The target is a transglutaminase-like domain-containing protein from Pseudomonas. Its site is a largely hydrophobic patch of strand and loop residues, bordered by charged side chains.

Target sequence: MAHELHQLLSVYEAAPVECDGFVRLAHTALVNAGIQHRCLFGRVSSSDGATVSPVHLWIELEDGSLVDYRARMWLGEVTTVPHGIFNPADFPEWRYEGVQVDVPVASSALVAILTAPMPVFA

Starting nanobody, numbered sequentially along the chain: QVQLVESGGGVVQTGDSLMLSCTVSGHTSSVKVVGWFRQTPRKQREFVAAIIVDLGITIYGNSVKGRFTVSRDNAKNMVYLRMNSLKPEDTAVYFCAVDRKLRPSVQEPSSYDYWGQGTQVTVSS

Computed backbone of the complex, before any changes:
């Protein structure tokens, strides 16, 4: 269940997109798989209020788990920052506050564009 | 220097549909969010719906979710509010508004820089 969701969504981890592109890809995959979820728009902040993300998008699953593969780009590449599919109760240092939004489903052509590799230069 | 003109208001019956339009002119490339609000006498403006224009992401107030749809025609600089299954409690002056900065507080009137004059919607029982 959680392992199967990780397999479904982790394929987009390396996609050259920020949180909005990731949520659009993940939302499309979850819709196609018939998996209930909500897309959220808001901010992530530390519990002491010292750190606040810019505007951010993530997904909430039916069981209350969150999907966020992009928090670390704003909040730091450290294990205390949530990443992937997780129970928010396991990360009490971080508060996810947002409103439900409707995200358009991506066409297969748009998915190909959003997942295309970035060029490598010598 | 963004100008907004609402149109499409009128008198309808309970259960009817109505579509409002917001024509956005001036420096339209600076527009990040277009919101719809409504106001009755003696009350503060209530959030109805918004669209984050570059992302196509939409947000709805709880009282209108499932009945109202916001959409945009980029070519015409038009934003629409389609209102289905109208109720007497939807009676209000409807305003469109523009935010030139992308803020998570899209439901707050104070986030919006420019406002239209408003259009009256009246829903009879």
């Amino acid at each position: 269940m959680a392992h199967e969701l990780h397999q479904l969504l982790s394929v987009y981890e390396a996609a050259p997109v920020e949180c909005d592109g990731f949520v659009r890809l993940a939302h499309t995959a979850l819709v196609n798989a018939g998996i209930q979820h909500r897309c959220l728009f808001g901010r992530v902040s530390s519990s002491d209020g010292a750190t606040v993300s810019p505007v951010h998008l993530w997904i909430e699953l039916e069981d209350g788990s969150l999907v966020d593969y992009r928090a670390r780009m704003w909040l730091g590449e450290v294990t205390t920052v949530p990443h992937g599919i997780f129970n928010p109760a396991d990360f009490p240092e971080w508060r996810y506050e947002g409103v439900q939004v409707d995200v358009p489903v991506a066409s297969s052509a748009l998915v190909a564009i959003l997942t295309a590799p970035m060029p490598v230069f010598a | 220097q963004v100008q907004l003109v609402e149109s499409g208001g009128g008198v309808v019956q309970t259960g009817d549909s109505l579509m409002l339009s917001c024509t956005v002119s001036g420096h339209t490339s600076s527009v990040k969010v277009v919101g719809w609000f409504r106001q009755t006498p003696r009350k503060q403006r209530e959030f109805v719906a918004a669209i984050i224009v570059d992302l196509g992401i939409t947000i709805y107030g709880n009282s209108v979710k499932g009945r109202f749809t916001v959409s945009r025609d980029n070519a015409k600089n038009m934003v629409y509010l389609r209102m289905n299954s109208l109720k007497p409690e939807d009676t209000a002056v409807y305003f469109c508004a523009v935010d030139r900065k992308l803020r998570p507080s899209v439901q707050e009137p104070s986030s919006y820089d420019y406002w239209g004059q408003g259009t009256q919607v009246t829903v009879s029982s």

All structures and binding outcomes here come from computation, and none is measured.

In the nanobody's CDR2, I52 rests on target F41, L55 on target D20, I57 on target L57, V101 and V103, and I59 on target V101. T58 makes a backbone-to-backbone hydrogen bond with target D102. In CDR3, L102 meets target F41 and V55, and P104 meets target G42, R43 and V55. Every change is made in the binder, and each mutant is compared with its parent, the best design so far.

L55E/V106L changes the leucine against target D20 and a valine that only grazes target F41. Predicted binding strength is higher than for the parent, and both changes are kept. L106 now packs against F41, and binder I59 gains target V99. E55 still touches D20, despite their like charges. The longer hydrophobic side chain at 106 is a plausible source of the gain, though neither change is tested alone.

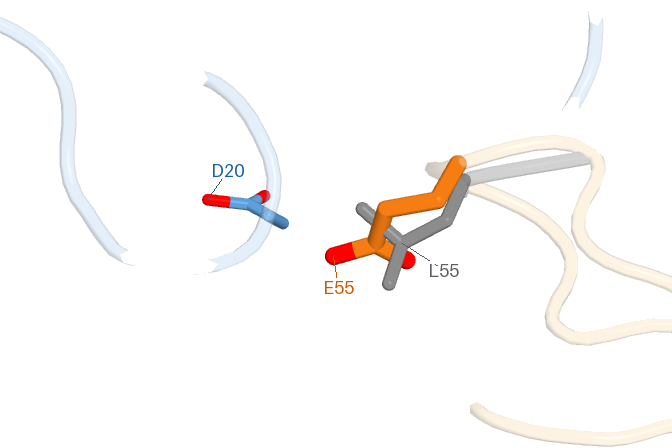
L55E beside target D20, with the old side chain gray, the new one orange and the target blue. Dashes in these pictures mark polar contacts in a single prediction; the description keeps to bonds found in a majority of the models.

T58Y/P104R replaces the threonine bonded to target D102 and the proline lying on target R43 and V55. The pair seems to hurt predicted binding badly and is dropped. The mutant has no reliable placement on the target. Arginine may be repelled by R43, and losing proline may loosen CDR3, but the bulky tyrosine could also contribute.

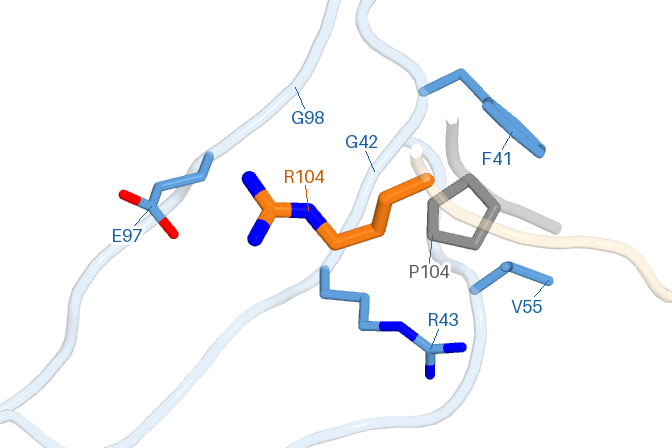
P104R laid onto the parent's pose, near target F41, G42, R43 and V55.

T58K/L106E changes the same threonine and the leucine on target F41. Computed binding to the target is far lower, so the parent stays. The new contacts cannot be read with confidence. Lysine could in principle keep a backbone hydrogen bond, whereas glutamate is a poor partner for an aromatic face, so suspicion leans toward position 106.

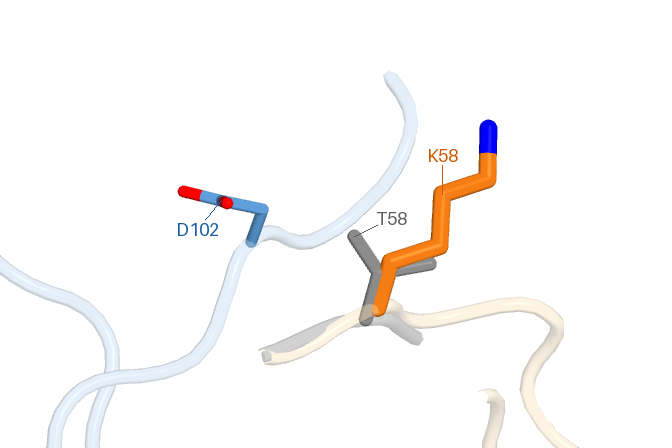
T58K laid onto the parent's pose, beside target D102.

I57R/P104E alters the isoleucine among target L57, V101 and V103, along with the proline on target R43 and V55. Predicted affinity, with the parent as reference, decreases sharply, and no dependable complex emerges. Glutamate might pair with R43, but any such benefit is probably outweighed by placing arginine in a hydrophobic cluster or by losing the proline ring.

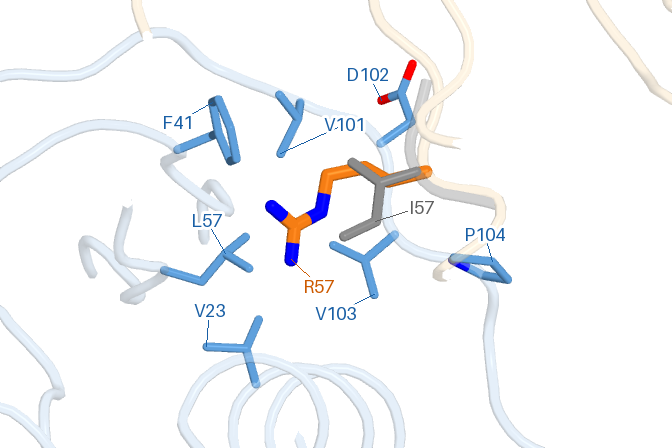
I57R laid onto the parent's pose, among target residues including L57, V101 and V103.

E55Y/R103K swaps the glutamate against target D20 and an arginine that brushes target F41. Set against the parent, this mutant is predicted to be a much weaker binder. Y55 still lies against D20, while K103 lightly touches target F41 and V55. These contacts do not explain the loss, especially as a like-charge pairing disappears.

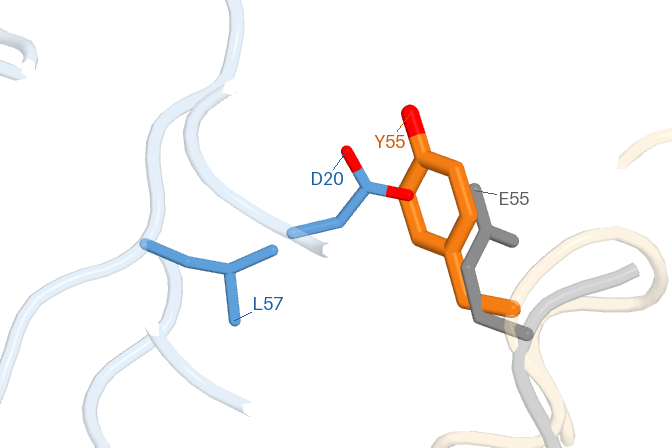
E55Y with target D20 and L57.

L102R/R103Q changes the leucine on target F41 and V55, plus the neighboring arginine at the edge of F41. The pair greatly weakens the modelled interaction, leaving the binding geometry uncertain. In effect, the positive charge moves one position along the loop, onto a hydrophobic contact where it is probably costly to bury.

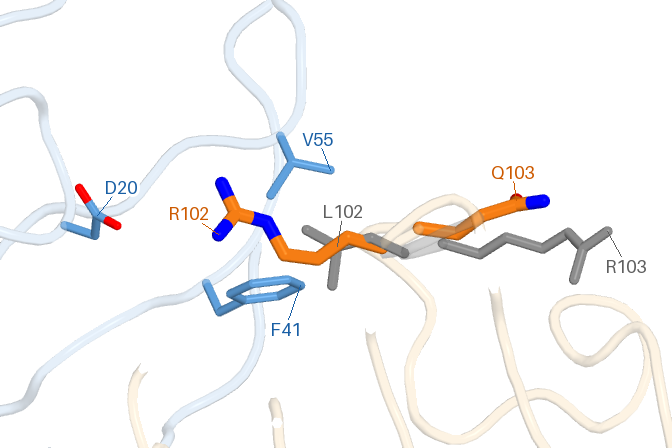
L102R and R103Q with target D20, F41 and V55.

I52F/L102T changes two residues that share target F41, the second also touching target V55. Predicted binding strength falls far below the parent's, and the mutant finds no convincing position. Phenylalanine may crowd F41, while the shorter, more polar threonine may leave it partly uncovered.

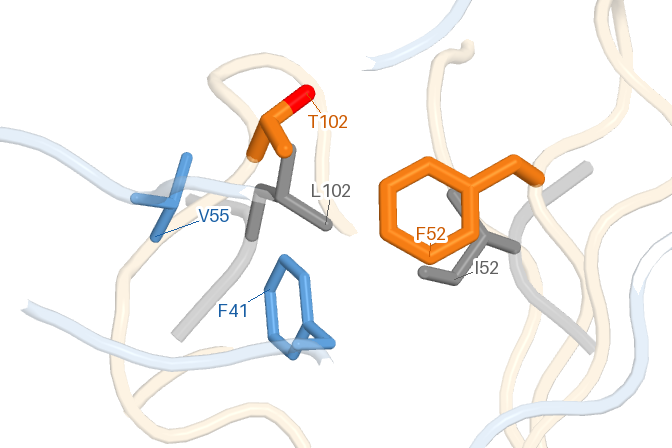
I52F and L102T with target F41 and V55.

I57V/L106S changes the isoleucine against target L57, V101 and V103 and the leucine against target F41. This seems to hurt computed binding severely, with no trustworthy structure to inspect. Both side chains shrink, so lost hydrophobic packing in both loops is a reasonable guess. Whether valine alone would serve at 57 remains open.

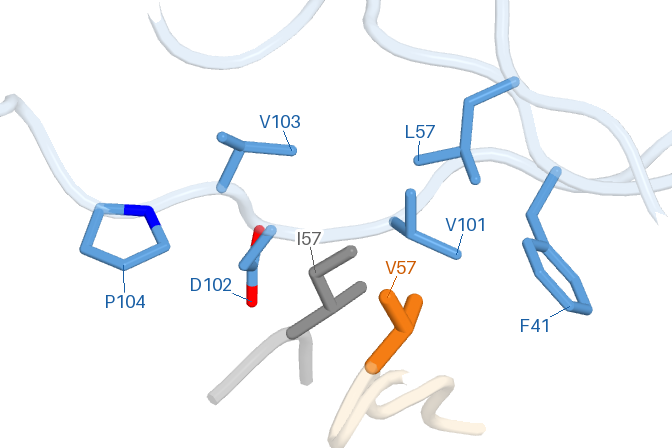
I57V amid target residues including F41, L57, V101 and V103.

L102N/L106Y replaces both CDR3 leucines on target F41, including the one that reaches target V55. Expected binding to the target is much lower, and the arrangement of the complex is unresolved. Asparagine brings a polar amide to a nonpolar surface, and tyrosine may be too large for the space leucine fills.

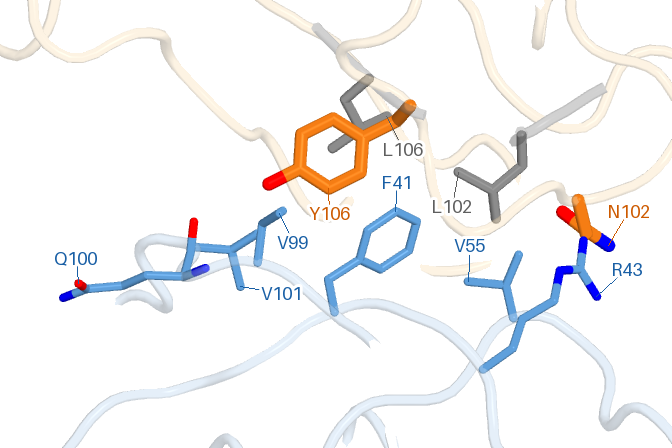
L102N and L106Y with target residues including F41, R43, V55 and V99.

G56D/P109E changes a glycine that skims target D102 and P104 and a proline with no lasting target contact. Predicted affinity increases relative to the parent, and both changes carry forward. D56 has the same faint contacts as glycine, and E109 has no steady partner, so direct contacts do not account for the gain. An effect on loop shape or overall charge is possible.

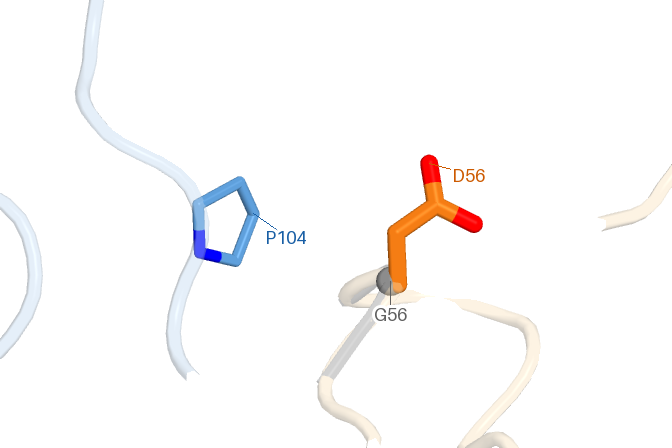
G56D beside target P104.

E55Y/L102W changes the glutamate near target D20 and the leucine on target F41 and V55. Against the new parent, the mutant is modelled as a far weaker binder, without a well-defined docking position. Tryptophan may overfill the leucine's space. However, both mutants carrying Y55 fare badly, so the tyrosine may share the blame.

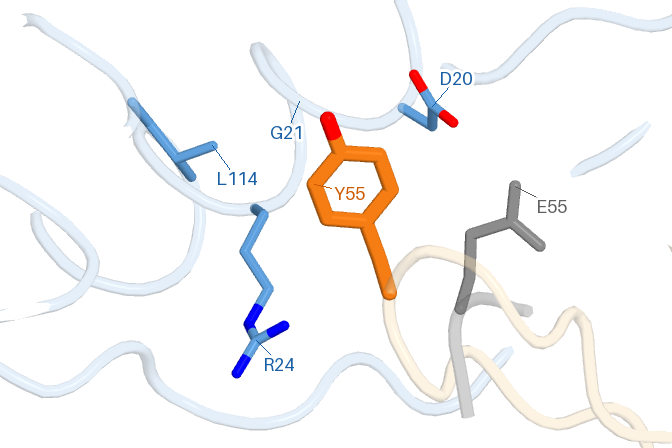
E55Y with target D20, G21, R24 and L114.

I59P/L102H replaces the isoleucine on target V99 and V101 and the leucine on target F41 and V55. Together they markedly weaken the predicted interaction, and no contacts can be assigned reliably. Proline could distort the backbone beside the hydrogen bond from binder T58, while histidine is more polar than leucine and differently shaped.

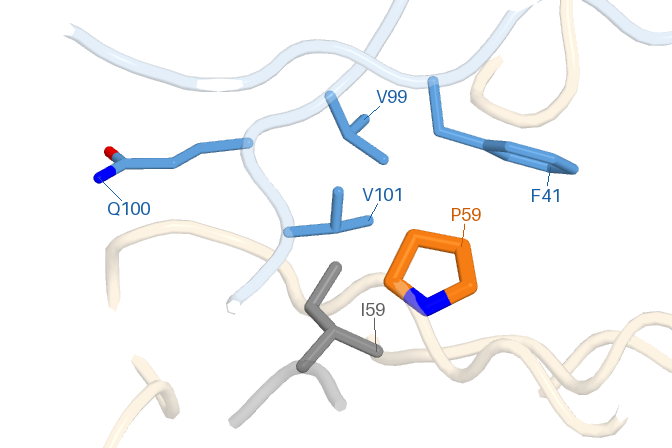
I59P with target F41, V99, Q100 and V101.

D56E/S105G changes the aspartate in glancing contact with target D102 and P104, and a serine with no persistent target contact. Computed binding strength is higher than for the parent, and both changes are kept. E56 remains marginal and G105 gains no steady contact, but binder E55 packs against target D20 again. The longer acid or the more flexible glycine may let the loops settle more comfortably.

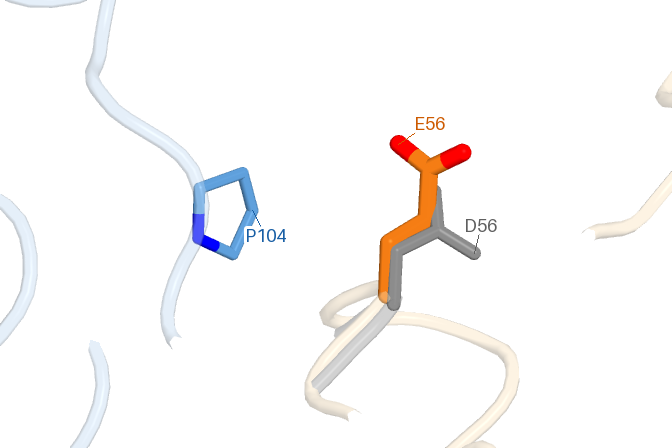
D56E beside target P104.

I57N/I59L changes the isoleucine on target L57, V101 and V103 and the one on target V99 and V101. The pair seems very damaging to predicted binding and is discarded. No credible bound arrangement is found. A polar amide in the hydrophobic cluster is the likelier cause, although leucine's different branching at 59 may matter too.

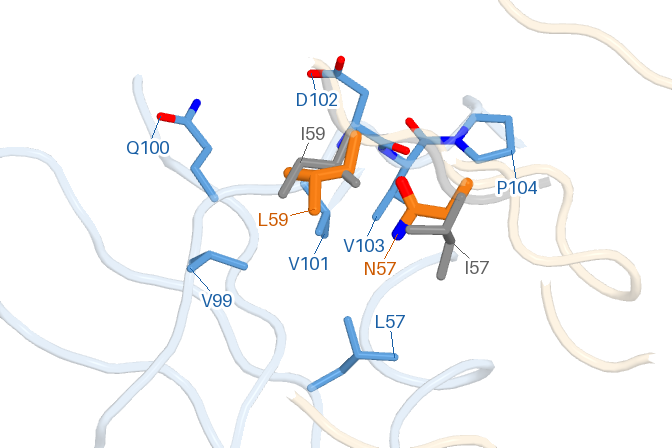
I57N and I59L laid onto the parent's pose, facing target L57, V99, V101 and V103.

I52V/L106T changes an isoleucine and a leucine that both rest on target F41. Modelled binding to the target is far lower, so the parent stands. The mutant's placement is uncertain, but both new side chains are shorter and threonine is more polar, which suggests poorer coverage of the aromatic ring.

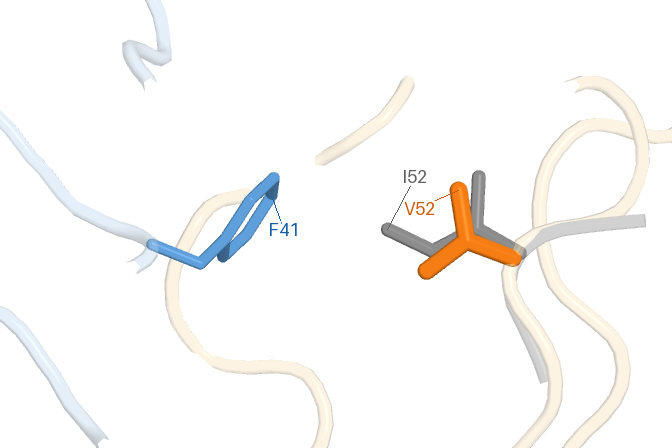
I52V laid onto the parent's pose, beside target F41.

The best design overall is L55E/G56E/S105G/V106L/P109E. It is predicted to bind far better than the starting nanobody, with moderate confidence in its modelled interface.

Final sequence: QVQLVESGGGVVQTGDSLMLSCTVSGHTSSVKVVGWFRQTPRKQREFVAAIIVDEEITIYGNSVKGRFTVSRDNAKNMVYLRMNSLKPEDTAVYFCAVDRKLRPGLQEESSYDYWGQGTQVTVSS

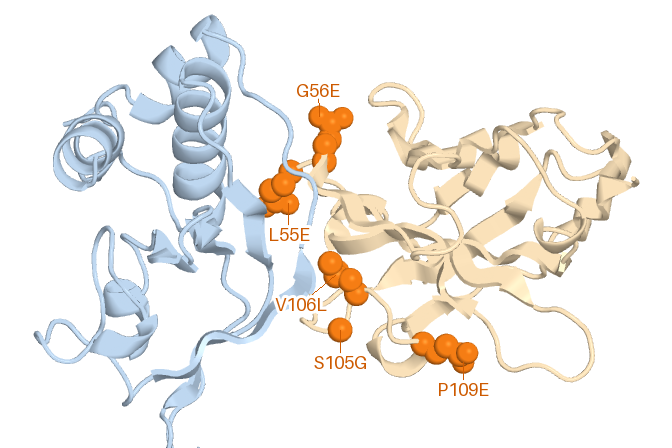
The final complex, with the target pale blue, the binder pale orange and the side chains that differ from the start as orange spheres.

The predictions favor a binder that covers two adjoining hydrophobic areas with medium-sized aliphatic side chains. Binder I52, L102 and L106 gather around target F41, with L102 also reaching target V55. Binder I57 and I59 together cover target L57, V99, V101 and V103. Alongside them, binder T58 holds a backbone hydrogen bond to target D102, and binder P104 lies on target R43 and V55.

Every mutant that departs from these seven residues of the final design, once they are all in place, is predicted to bind far worse, although the paired changes leave individual costs unknown. The predictions argue against charged, polar, shorter or bulky aromatic replacements in this core, and suggest caution with proline at binder 59 and tyrosine at 55. They leave more room at the periphery, where the favored design carries glutamate at binder 55, 56 and 109 and glycine at 105.